# Antibody Fv design against a CGNR zinc finger protein

The target was the CGNR zinc finger domain-containing protein from Candidatus Dormibacteraeota bacterium.

Target sequence: MADDKAAPGRLALVQDFVNTAEWDEDRDDLATPEGLAAWLAGQGLPGERPDEDDVRRAVRLREAIRMLCVANNGGVLRDGDLDELNRAAESARLRPRFRSGGASELEPEAGGLEGALGRVVAAIHEAMAQGTWSRLKGCRNEACQYAFYDHTRNHAGAWCSMQSCGNREKARRFRSSRRDATPPET

Starting Fv, numbered sequentially along each chain: VH: QVQLQQWGAGLLKPSETLSLTCAVYGGKAIPNYNSWIRQPPGKGLEWIGEIFFVHLPTYNPSLKSRVTISVDTSKNQFSLKLSSVTAADTAVYYCARQALPNRGGAFANWGQGTLVTVSS VL: DVVMTQSPLSLPVTPGEPASISCRSSQSLSNSNGDNLHDWYLQKPGQSPQLLIYLVSNLDSGVPDRFSGSGSGTDFTLKISRVEAEDVGVYYCMQSLHSKYTFGQGTKVEIK

All structures and binding outcomes here were predicted by computation, and none was measured.

## CDR-H1 and CDR-H3

Once heavy Y33H was made, the binder was predicted to grip the target about as tightly as the starting design did. Heavy Tyr33 had rested against target Arg78, and histidine hydrogen-bonded to it instead, while heavy Leu56 lost contact with target Glu63. The exchange was apparently even, and the starting design remained the current lead.

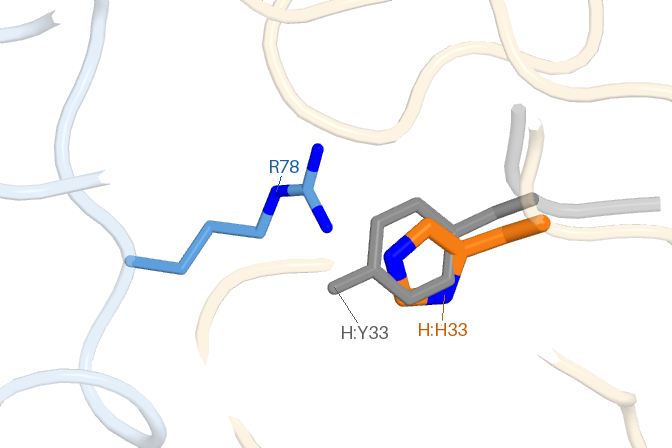
Heavy Y33H beside target Arg78, with the old side chain in gray, the new one in orange and the target in blue. Each close-up shows one of several predicted models, with close polar atoms joined by dashes; the description keeps to bonds found in a majority of the models.

Heavy R103L strengthened predicted binding and was kept. Neither side chain made steady contact with the target, so the effect was probably indirect. Elsewhere, heavy Phe53 traded target Asp28 for Glu63, and heavy His55 gained contact with target Val59 and a hydrogen bond from its own backbone to target Arg60.

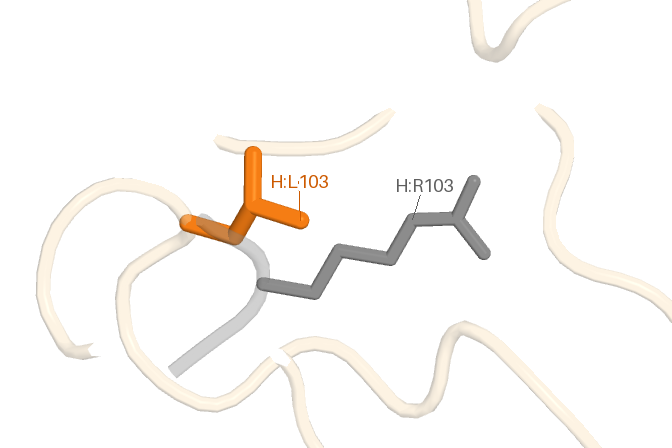
Heavy R103L, with no target residue near enough to draw.

Heavy N102L, compared with the current lead, produced equivalent predicted binding. Asparagine had only grazed target Gly74, Gly75, Val76 and Arg140, and leucine found no steady partner. Heavy His55 lost its new contacts and heavy Pro101 lost a backbone hydrogen bond with target Val76, at no evident cost. The change was set aside.

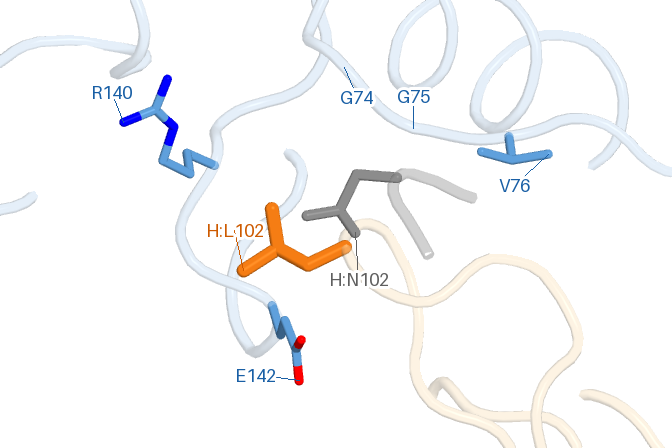
Heavy N102L near target Gly74, Gly75, Val76, Arg140 and Glu142.

With heavy P31F, L100G and G105F in place, the binder was expected to hold the target more tightly than the current lead did. Heavy Phe31 lay against target Trp23, as proline had, and met Ala143 instead of Gln145. Heavy Leu100 had skimmed target Val70, Glu142 and Gln145, and glycine kept only a faint touch on Glu142. Heavy Phe105 settled against target Val76 and Arg78, where glycine had scarcely reached Arg78.

The new rings plausibly covered more nonpolar surface, but the pose also shifted and no single change could be credited. Heavy Phe52 gained target Trp23, heavy Phe53 left target Glu63, and heavy Tyr33 and His55 lost hydrogen bonds. All three changes were carried forward.

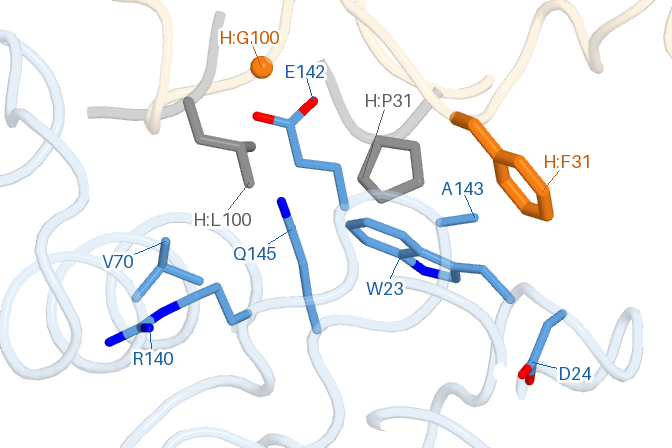
Heavy P31F and L100G among target residues including Trp23, Val70, Glu142, Ala143 and Gln145.

## CDR-H2 and the contacts around the target's Val76 loop

Heavy L56V and N102L together strengthened modelled binding. Heavy Leu56 had leaned on target Arg60 and Glu63, whereas valine sat against Val59 and Arg60. Heavy Asn102, which by now hydrogen-bonded to the backbone of target Gly75 and Arg140, gave way to a leucine lying along Gly74, Gly75 and Arg140. The backbone of heavy Gly100 also gained a hydrogen bond to target Glu142. Since N102L alone had been neutral, the benefit may have come from valine, or from leucine suiting the shifted pose. Both were kept.

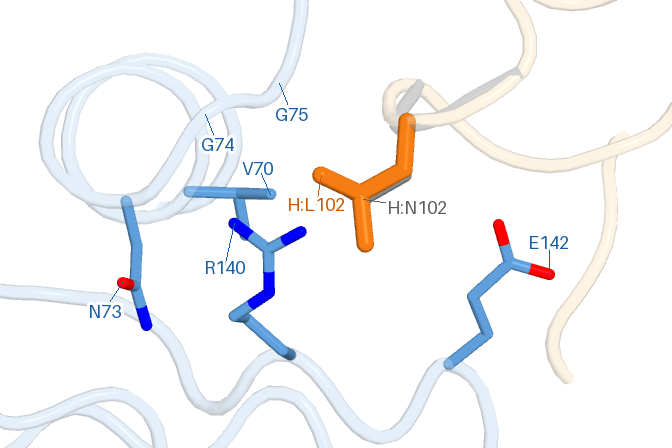
Heavy N102L with target Val70, Asn73, Gly74, Gly75, Arg140 and Glu142.

Heavy F105M with light D35N and L37Y produced far looser predicted binding than the current lead. All three original residues had touched target Val76. Heavy Phe105 and light Leu37 had also met target Arg78, and the phenylalanine reached target Met67. The mutant could not be placed reliably on the target, so its contacts were unknown. Disruption of the cluster around Val76 was one possible cause, and the changes were dropped.

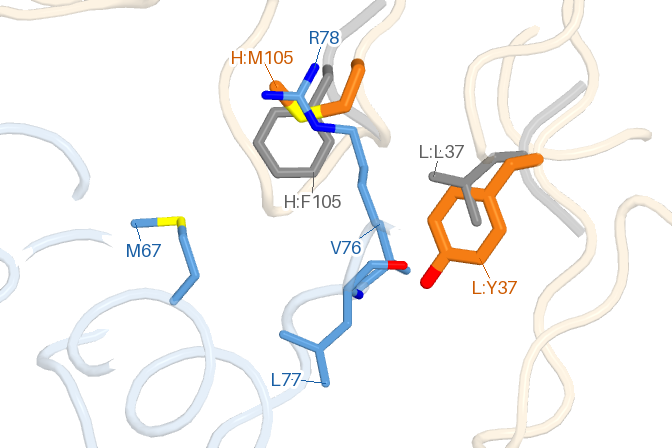
Heavy F105M and light L37Y laid onto the earlier pose, beside target Met67, Val76, Leu77 and Arg78.

Once heavy N32Y, heavy V56I and light L55T were made, the binder was predicted to grip more loosely than the current lead did. Heavy Tyr32 reached target Glu142, where asparagine had lacked a steady partner. However, heavy Ile56 only brushed target Arg60, giving up valine's fit against Val59 and Arg60, and light Thr55 kept little of leucine's contact with target Val76.

Heavy Leu102 gained target Val70, but heavy Pro57 lost its backbone hydrogen bond to target Arg60, and light Leu37 and Leu97 came away from target Arg78. The losses seemingly outweighed the gains, and the mutant was discarded.

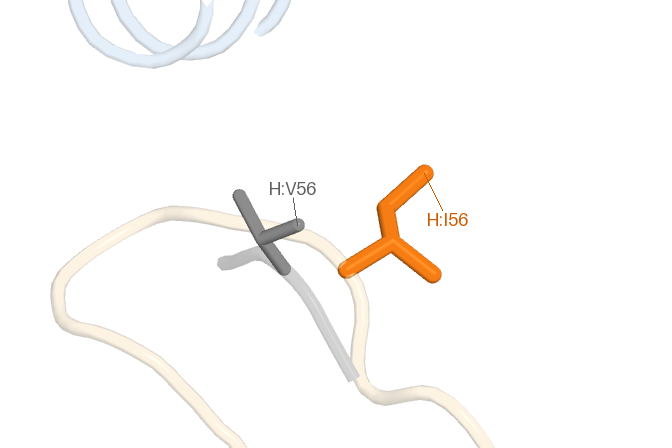
Heavy V56I, with the old binder laid onto the new pose and no target residue near enough to draw.

Heavy F105G with light N31R greatly weakened predicted binding. Glycine removed the ring that had met target Met67, Val76 and Arg78, while a long, positive arginine replaced an asparagine hydrogen-bonded to the backbone of target Leu77. No dependable pose emerged. Earlier designs had managed with heavy Gly105, so loss of the ring might not have been the whole explanation. Neither change was kept.

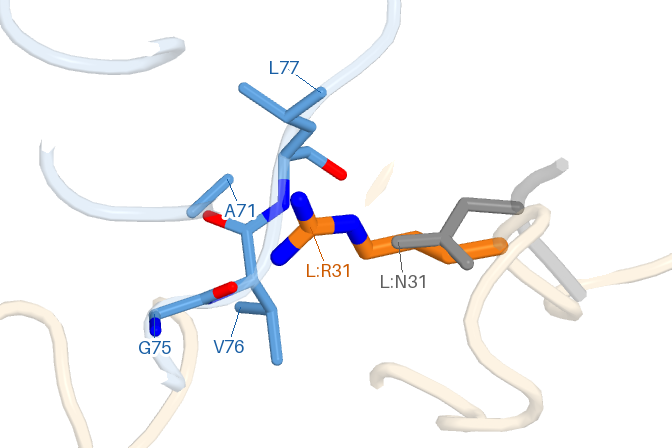
Light N31R laid onto the earlier pose, near target Ala71, Gly75, Val76 and Leu77.

Heavy T58P with light Y101I gave predicted binding equivalent to the current lead's. Heavy Thr58 had grazed target Arg60, and light Tyr101 had lain against target Arg78 and hydrogen-bonded to it. Neither replacement made steady contact, and heavy Val56 and Pro57 also let go of Arg60. New contacts may have compensated: heavy Tyr33 with target Met67, heavy His55 with target Arg60, and a salt bridge from heavy Arg97 to target Glu142. The current lead stood.

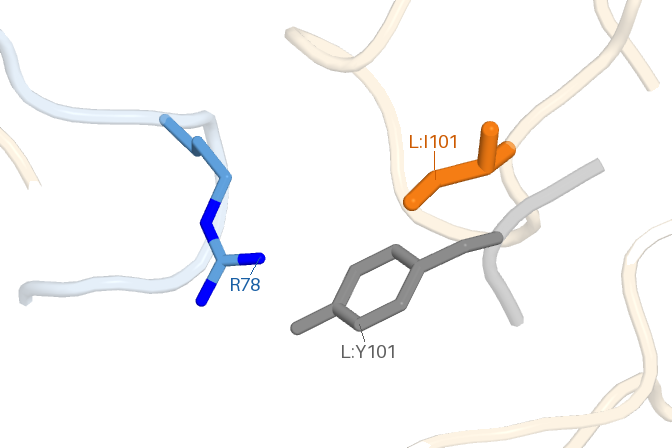
Light Y101I beside target Arg78.

With heavy F52L, P57D and L102Y, the binder was computed to grip more tightly than the current lead did. Heavy Leu52 kept phenylalanine's contact with target Glu63 but not Trp23, and heavy Val56 also reached Glu63. Heavy Asp57 retained proline's backbone hydrogen bond to target Arg60 and added salt bridges to Arg56 and Arg60. Heavy Tyr102 kept leucine's contacts, extended to target Val70 and Glu142, and hydrogen-bonded to the backbone of target Gly138.

Both the charge pairing and the broad ring with its polar tip were plausible contributors, though neither was tested alone. This mutant became the current lead.

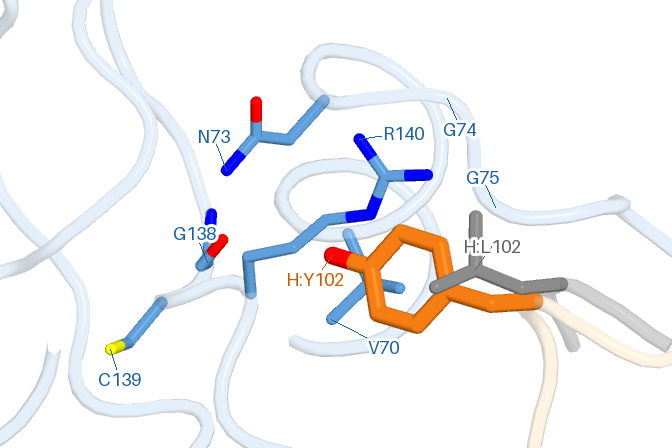
Heavy L102Y among target residues including Val70, Gly74, Gly75, Gly138 and Arg140.

## Polar and charged contacts on both chains

Light N31D left predicted binding essentially unchanged. Aspartate, close to asparagine in shape, likewise hydrogen-bonded to the backbone of target Leu77, which probably explained the tie. Asparagine was retained.

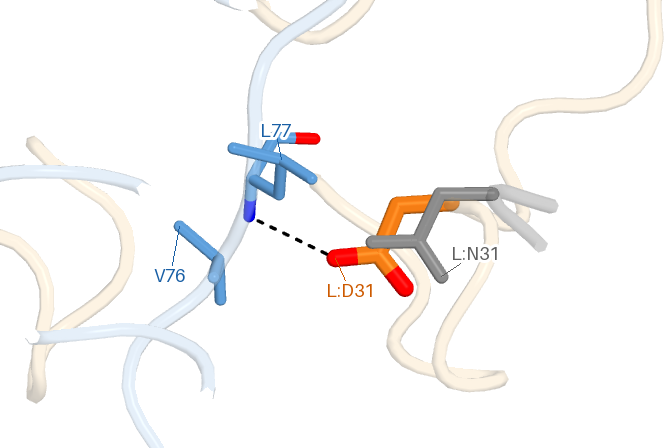
Light N31D beside target Val76 and Leu77.

Heavy E50F and H55V, set against the current lead, produced comparable modelled binding. Heavy Phe50 lay against target Arg78 in place of glutamate's salt bridge, perhaps a fair trade because aromatic rings also pair well with arginine. Heavy His55 had touched target Ala31, Val55, Arg56 and Val59. Valine kept the latter two, and its backbone hydrogen-bonded to target Arg60. Heavy Phe31 gained target Asp26, and heavy Pro101 swapped target Met67 for Gly75. Neither change was adopted.

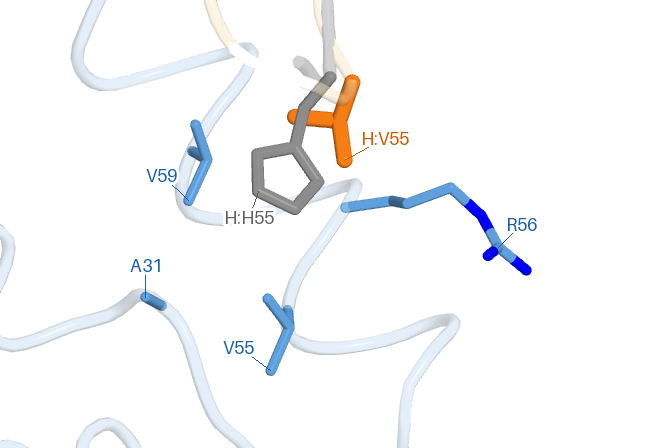
Heavy H55V with target Ala31, Val55, Arg56 and Val59.

Once light H98K was made, the binder was expected to hold about as tightly as the current lead did. Histidine's hydrogen bond to target Asp79 became a salt bridge, whose extra attraction may have been offset by the cost of stripping water from the charges. Histidine stayed.

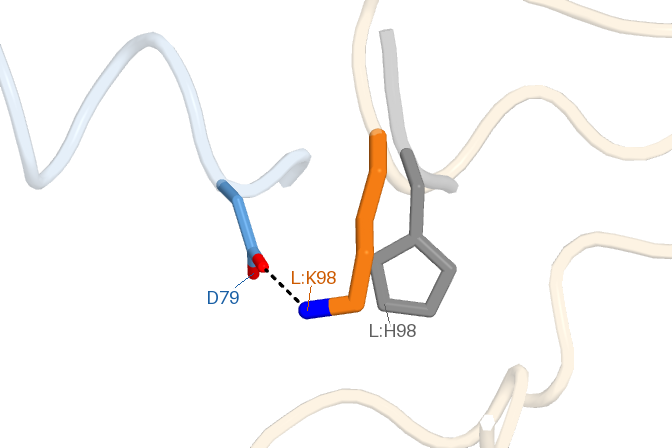
Light H98K beside target Asp79.

Heavy I30K strengthened predicted binding and was kept. Isoleucine had hardly reached target Asp26, whereas lysine formed a salt bridge with it, taking over from heavy Lys28. Heavy His55 also moved from target Val55 and Val59 to hydrogen-bond with Glu52 and, through its own backbone, Arg56. Since one salt bridge replaced another, the benefit may have reflected better geometry or that wider adjustment.

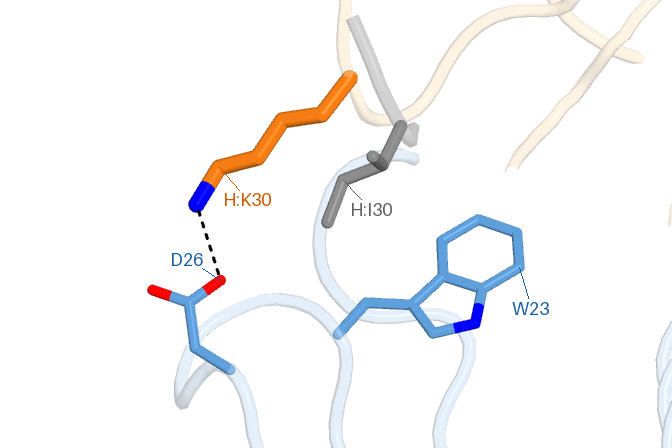
Heavy I30K near target Trp23 and Asp26.

## The whole interface

That last mutant was the best design overall, with a confidently modelled interface and far stronger predicted binding than the start. It carried heavy I30K, P31F, F52L, L56V, P57D, L100G, N102Y, R103L and G105F, with the light chain unchanged.

Final Fv: VH: QVQLQQWGAGLLKPSETLSLTCAVYGGKAKFNYNSWIRQPPGKGLEWIGEILFVHVDTYNPSLKSRVTISVDTSKNQFSLKLSSVTAADTAVYYCARQAGPYLGFAFANWGQGTLVTVSS VL: DVVMTQSPLSLPVTPGEPASISCRSSQSLSNSNGDNLHDWYLQKPGQSPQLLIYLVSNLDSGVPDRFSGSGSGTDFTLKISRVEAEDVGVYYCMQSLHSKYTFGQGTKVEIK

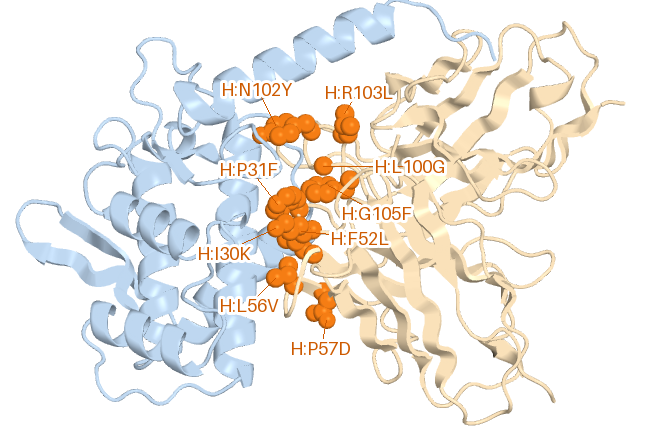
The final complex, with the target in pale blue, the binder in pale orange and side chains that differ from the start as orange spheres.

The predictions favored aromatic rings at heavy 31 against target Trp23, heavy 102 across target Val70, Gly74, Gly75 and Arg140, and heavy 105 against target Arg78. They also favored complementary charges, with heavy Lys30 facing target Asp26 and heavy Asp57 facing target Arg56 and Arg60, next to a compact valine at heavy 56. Leucine was preferred to arginine at heavy 103, despite making no steady contact. Only heavy I30K and R103L helped as single changes, so the other preferences were inferred from combinations.

On the light chain, the favored designs kept Asp35, Leu37 and Leu55 around target Val76, and a short hydrogen-bonding side chain at position 31 for the backbone of target Leu77. Swapping one workable contact for another at target Arg78 or Asp79 brought no predicted gain. The combinations to avoid were those that altered the light residues around target Val76 and Leu77, above all when heavy Phe105 was replaced too.